The target is 4-oxalocrotonate tautomerase, an enzyme from Gammaproteobacteria. The site considered here is made largely of loops, bordered by helices and strands, and the binder is a nanobody.

Target sequence: MPIMNIHLIAGAYPDAQIKELLHRCATHYGKVLNSPMERIRVFVDEYRPAMVFVDGKTGAEGAAAAPFFEYIVLEGRPRQEKDDLMTGFTDILEDVLKVTRARIRGACWTVPPEHWGIGGVMASVKRAKEVAARRKAAEQQE

Starting nanobody: QVQLVESGGGLVQVGGSLRLSCVVSGSVFSMGLMGWYRQAPGKRREMVADISNDGRIWYAGSVKGRFTISRDNAKKTSYLQMNNVKPEDTGVYYCRLFSPEFYWGQGTQVTVSS

Residues are numbered sequentially along each chain, not by an antibody scheme. At the start, the nanobody's CDR1 loop rests against target Gln17 and Lys98, while CDR2 meets target Gly11, Glu46 and Arg48. CDR3 reaches target residues including Ile9, Ala12, Ala65 and Val99.

Nothing here is measured in a laboratory: the structures are predicted, and each effect is judged from a model's rating of the interface. Each step alters the baseline, the best design so far, and is compared with it.

## Step 1: Positions 98 and 101

Phe98→Tyr with Glu101→Lys, both in CDR3, is predicted to be deleterious. In the baseline, Phe98 sits against the nonpolar target residues Ile9, Ala12 and Ala65, while Glu101 only grazes target Ala64. One substitution adds a hydroxyl and the other reverses a charge, but the variant cannot be placed reliably, so its contacts offer no explanation. The starting design remains the baseline.

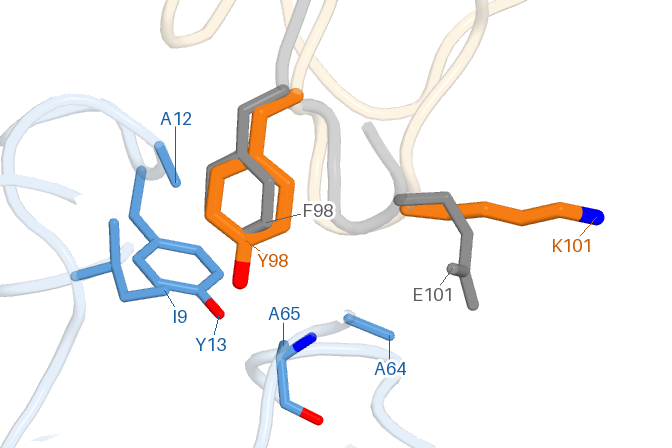
Phe98→Tyr and Glu101→Lys near target Ile9, Ala12, Ala64 and Ala65, with old side chains gray, new ones orange and target residues blue. Only one of the repeated predictions is pictured each time, with dashes for its possible hydrogen bonds; the text counts only contacts that most of the models share.

## Step 2: Positions 100 and 102

With Pro100→Gly and Phe102→Gln in CDR3, predicted affinity increases. Pro100 leans on target Val99, whereas glycine only brushes that area. Phe102 covers target Pro49, Gly59, Gly62 and Ala63; glutamine instead hydrogen-bonds to the Gly62 backbone and lies against Ala64.

The nanobody framework also engages: Tyr37 and Met47 hydrogen-bond to the backbone of target Gly59 and Ala60, respectively, and Arg44 forms a salt bridge with target Glu61. A more flexible, less bulky CDR3 may let the binder settle differently, though neither substitution can be credited alone. Both are carried forward.

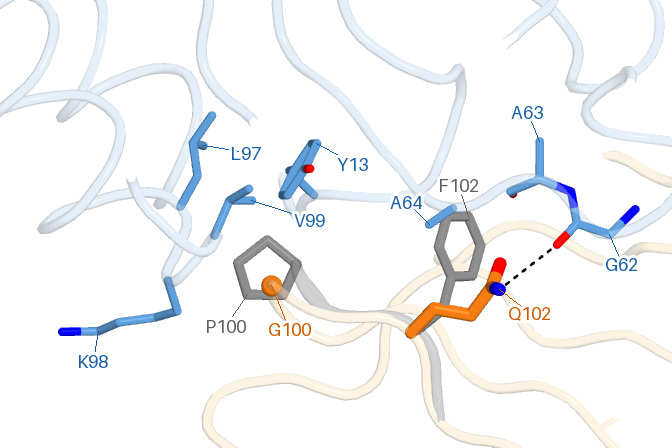
Pro100→Gly and Phe102→Gln near target Gly62, Ala64 and Val99, with the old binder superimposed on the new pose.

## Step 3: Position 53

Asn53→Trp, in CDR2, is predicted to be beneficial. The backbone hydrogen bond to target Gly11 survives. Tryptophan adds packing along target Gly11, Tyr13, Pro14 and Asp15, and a hydrogen bond to the Tyr13 backbone. Its broad ring system, which carries a hydrogen-bond donor, probably suits a loop offering both packing surface and exposed backbone. Trp53 joins the baseline.

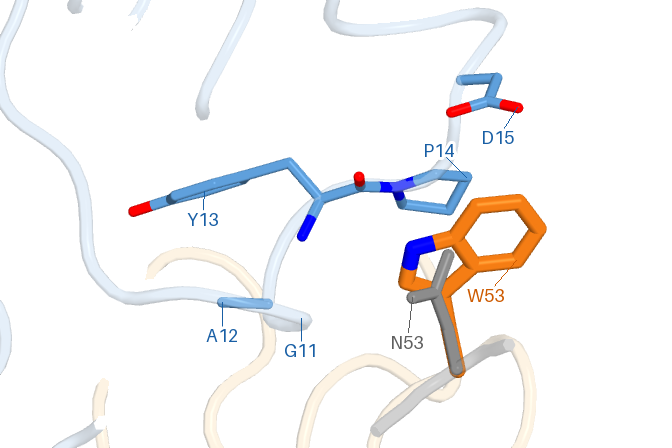
Asn53→Trp beside target residues Gly11 through Asp15.

## Step 4: Positions 29 and 98

Phe29→Tyr in CDR1 and Phe98→Ile in CDR3 together increase predicted affinity. Tyrosine keeps the old ring's contacts with target Gln17 and Lys98. Phe98, by now against target Ala64 and Ala65, gives way to an isoleucine against target Ala12, and binder Leu33 gains contact with target Gly11. A compact, branched side chain may fit better here, but its effect is not separated from the tyrosine's. Both are kept.

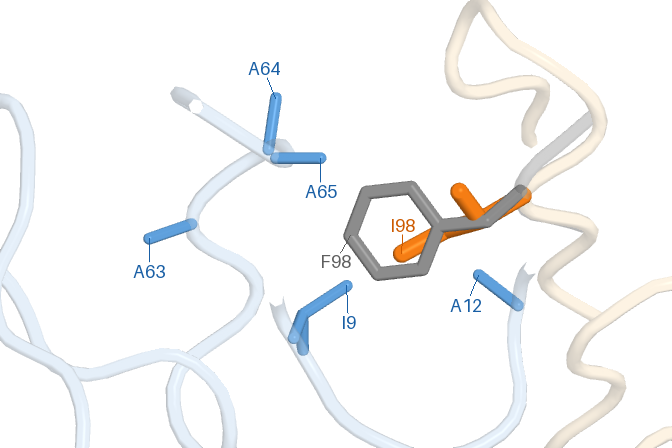
Phe98→Ile among target Ile9, Ala12, Ala63, Ala64 and Ala65.

## Step 5: Positions 32 and 102

Gly32→Met in CDR1 with Gln102→Leu in CDR3 is predicted to be strongly deleterious. Gly32 lies just within reach of target Gly11 and Ala12, where a long side chain might not fit. Leucine lacks the amide with which Gln102 can bond to the backbone of target Gly62. Both explanations are tentative, since no dependable model of this complex emerges. Neither substitution is retained.

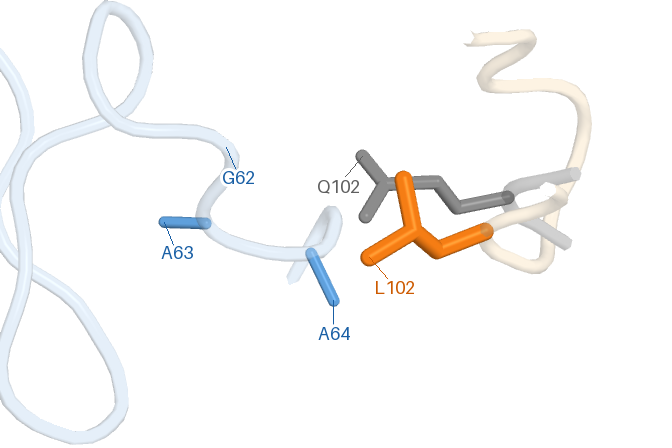
Gln102→Leu beside target Gly62, Ala63 and Ala64.

## Step 6: Positions 96 and 100

After Arg96→His and Gly100→Asn in CDR3, predicted affinity decreases sharply. Arg96 hydrogen-bonds to the backbone of target Ala63, which the shorter histidine may not reach. Asparagine adds bulk where Gly100 skims target Leu97, Lys98 and Val99. The variant's placement is too uncertain to confirm either idea, and the baseline stands.

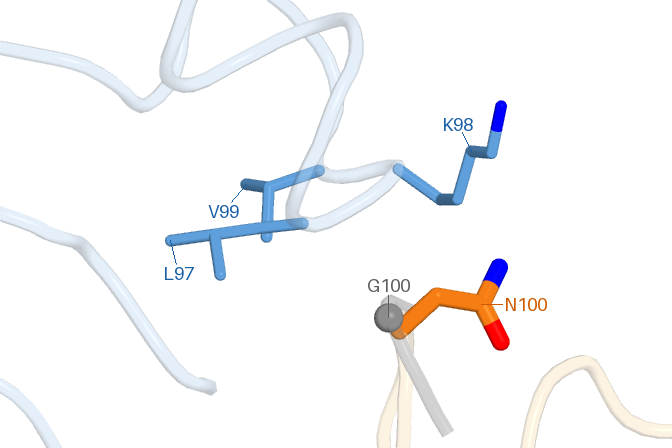
Gly100→Asn next to target Leu97, Lys98 and Val99.

## Step 7: Positions 98 and 100

Combining Ile98→Leu with Gly100→Ile brings a large decrease in predicted affinity. Leucine moves the branch point of the side chain that meets target Ala12. Isoleucine at binder position 100 restricts the backbone and may crowd the target's Leu97–Val99 stretch. With no trustworthy pose, the cause remains open, and both are dropped.

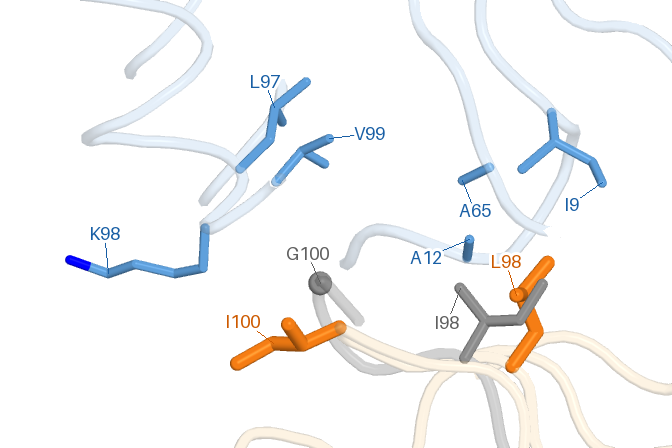
Ile98→Leu and Gly100→Ile with target Ile9, Ala12, Ala65 and Leu97 through Val99.

## Step 8: Positions 53 and 98

Trp53→Ser with Ile98→Phe is predicted to be highly deleterious. Serine retains contact only with target Pro14, losing the wider packing and the hydrogen bonds to target Gly11 and Tyr13. Phenylalanine still finds target Ile9, Ala12 and Ala65. Losing the tryptophan therefore looks the likelier cause, although the pair cannot establish that. The baseline is unchanged.

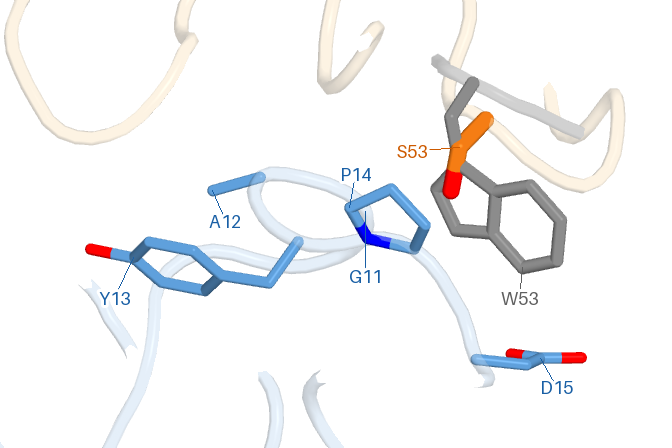
Trp53→Ser alongside target Gly11 through Asp15.

## Step 9: Positions 99 and 101

The CDR3 substitutions Ser99→Gln and Glu101→Asn are predicted to be beneficial. Ser99 has no consistent partner, but the longer glutamine hydrogen-bonds to target Gln17 and the Ala12 backbone, and rests on target Tyr13. Asn101 preserves glutamate's hydrogen bonds to the backbone and side chain of target Thr100.

In CDR1, Leu33 gains a backbone hydrogen bond with target Gly11, and Tyr29 trades target Lys98 for Pro14. Glutamine's reach is a plausible source of the gain, though it is not tested alone. Both substitutions enter the baseline.

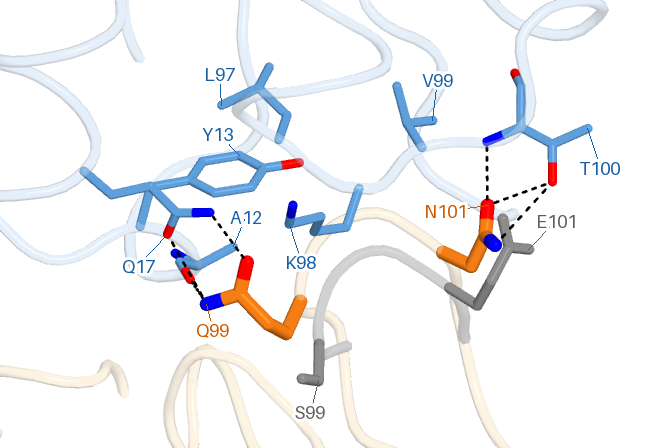
Ser99→Gln and Glu101→Asn with target Ala12, Tyr13, Gln17 and Thr100.

## Step 10: Position 98

Ile98→Ser greatly decreases predicted affinity. In the current baseline, isoleucine nestles against target Ile9, Ala12 and Ala65, whereas serine hardly reaches the alanines. Neighbouring binder Gln99 also loses its bond to target Ala12 and its packing on Tyr13. This single substitution suggests that nonpolar bulk here both fills the patch and positions the next residue. Ile98 stays.

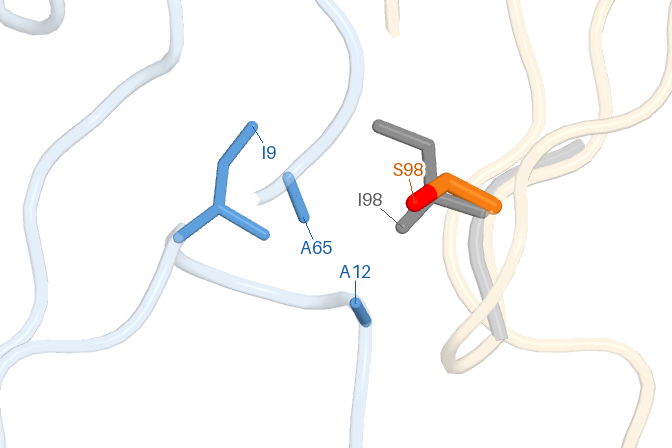
Ile98→Ser facing target Ile9, Ala12 and Ala65.

## Step 11: Positions 98 and 101

Ile98→Leu plus Asn101→Tyr is predicted to be strongly deleterious. Leucine keeps target Ile9 and Ala65 but loses Ala12. Tyrosine exchanges the bonds to target Thr100 for packing and a backbone hydrogen bond with target Lys98. Binder Gln99 again loses its bond to Ala12, so the new contacts may come at the cost of CDR3's fit. The pair is discarded.

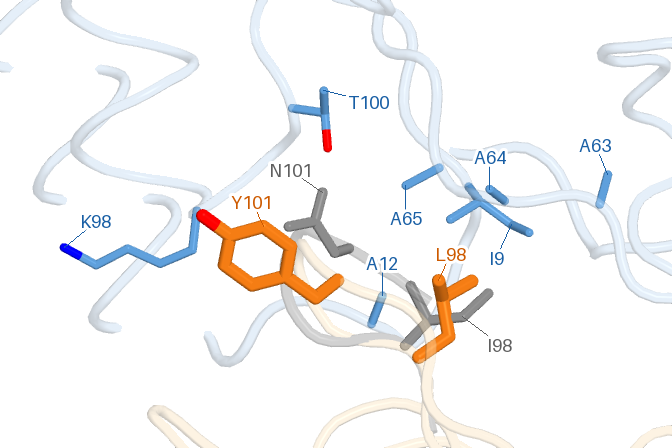
Ile98→Leu and Asn101→Tyr with target Ile9, Ala12, Ala65, Lys98 and Thr100.

## Step 12: Positions 29 and 100

With Tyr29→Phe and Gly100→Gln, predicted affinity decreases steeply. Tyr29 lies against target Pro14 and Gln17 and hydrogen-bonds to the Gln17 backbone; phenylalanine, lacking the hydroxyl, makes no lasting contact here. Gly100 now has a backbone hydrogen bond with target Leu97, which glutamine replaces with packing on target Lys98. Binder Gln99 also loses its hold on target Ala12 and Tyr13. Either substitution could be responsible, and neither is kept.

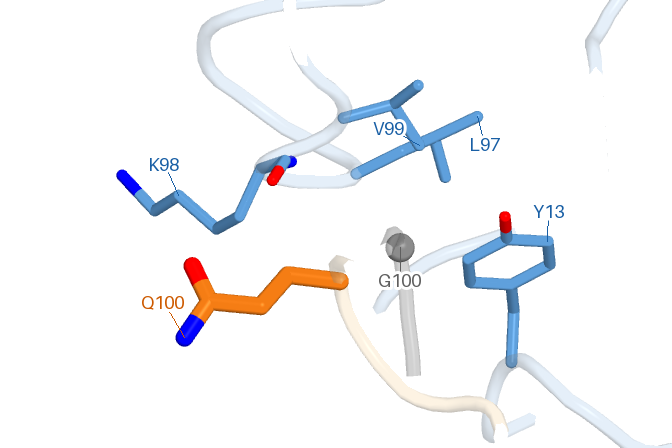
Gly100→Gln near target Tyr13, Leu97, Lys98 and Val99.

## Step 13: Positions 29 and 33

The CDR1 pair Tyr29→Pro and Leu33→Val is predicted to be very deleterious. Proline loses tyrosine's contacts with target Pro14 and Gln17. Valine touches target Gly11 and Ala12 but lacks leucine's backbone hydrogen bond to Gly11. Both new residues constrain the main chain, so they may reshape the loop. The baseline holds.

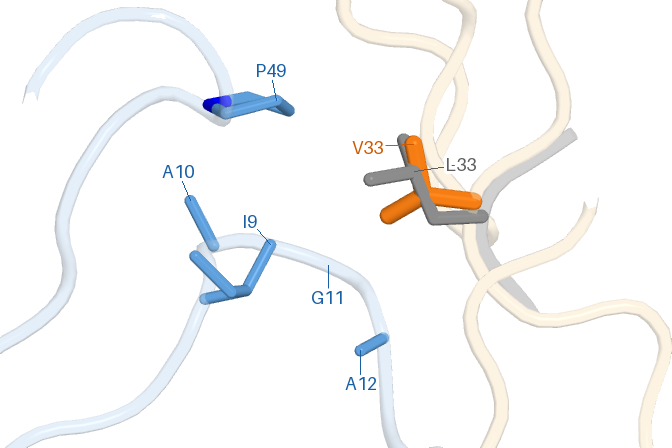
Leu33→Val near target Ile9 through Ala12 and Pro49.

## Step 14: Positions 29 and 32

Tyr29→Leu and Gly32→Leu together cause a large decrease in predicted affinity. Leu29 fails to maintain the tyrosine's contacts. Leu32 presses on target Ala12 and Pro14, going beyond glycine's light touch, yet binder Ser30 loses Pro14 and binder Leu33 loses its bond to target Gly11. The added bulk may hold CDR1 away from the target backbone. Both substitutions are set aside.

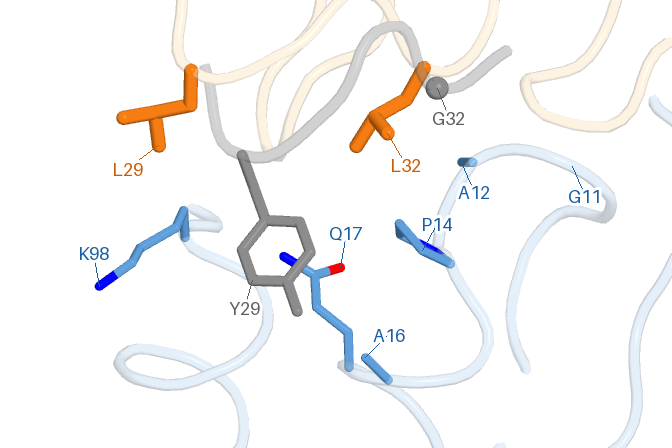
Tyr29→Leu and Gly32→Leu with target Gly11, Ala12, Pro14 and Gln17.

## Step 15: Positions 33 and 52

Leu33→Ile in CDR1 with Ser52→Gly in CDR2 is predicted to be strongly deleterious. Both original residues meet target Gly11, Leu33 through a backbone hydrogen bond and Ser52 through packing. Changing them could disturb that shared contact, but the variant has no reliable pose in which to check. Neither is adopted.

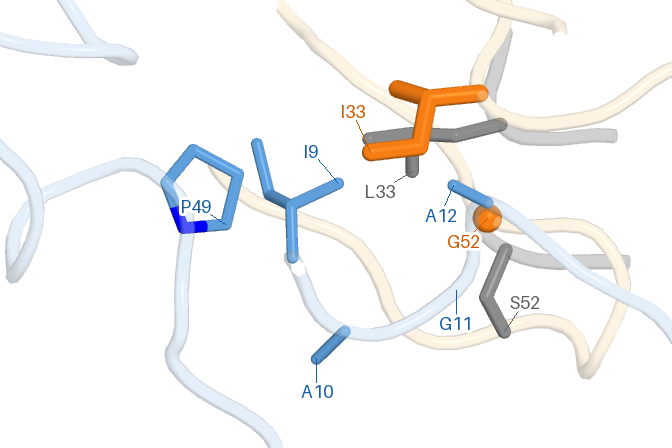
Leu33→Ile and Ser52→Gly around target Ile9 through Ala12 and Pro49.

## The resulting design

The best design is the baseline from step 9, whose predicted affinity is far above that of the start and whose interface is modelled with confidence. It carries Phe29→Tyr, Asn53→Trp, Phe98→Ile, Ser99→Gln, Pro100→Gly, Glu101→Asn and Phe102→Gln.

Final nanobody: QVQLVESGGGLVQVGGSLRLSCVVSGSVYSMGLMGWYRQAPGKRREMVADISWDGRIWYAGSVKGRFTISRDNAKKTSYLQMNNVKPEDTGVYYCRLIQGNQYWGQGTQVTVSS

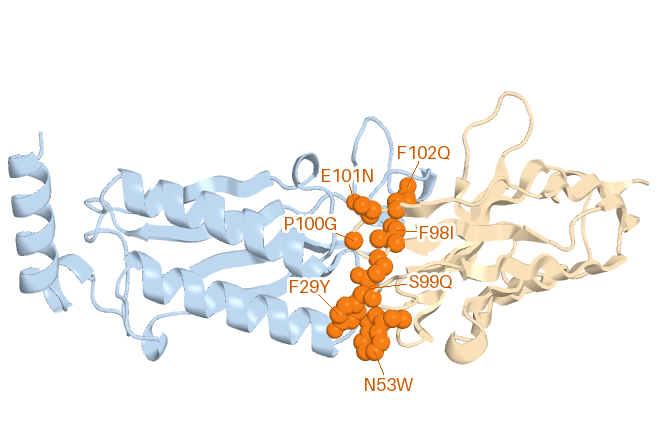
The final complex, with the target pale blue, the binder pale orange and side chains that differ from the start as orange spheres.

The predictions favor a binder that hydrogen-bonds to this target's exposed backbone and places nonpolar bulk selectively. The clearest evidence, from single substitutions, supports a broad tryptophan at binder position 53 along target Gly11–Asp15, and a hydrophobic residue at 98 against target Ile9, Ala12 and Ala65. Isoleucine fills that role in the best design.

Paired substitutions give less direct support to Tyr29 and a long polar Gln99 near target Gln17, and to hydrogen-bonding side chains at 101 and 102 facing target Thr100 and Gly62. They also favor glycine at binder positions 32 and 100, with Leu33 and Ser52 left beside target Gly11. Binder Tyr37, Met47, Arg56 and Trp58 extend the modelled interface but are never varied. The predictions disfavor serine at 98 and, more tentatively, shrinking position 53, adding bulk at 32 or 100, or trading the polar residues at 101 and 102 for more hydrophobic ones.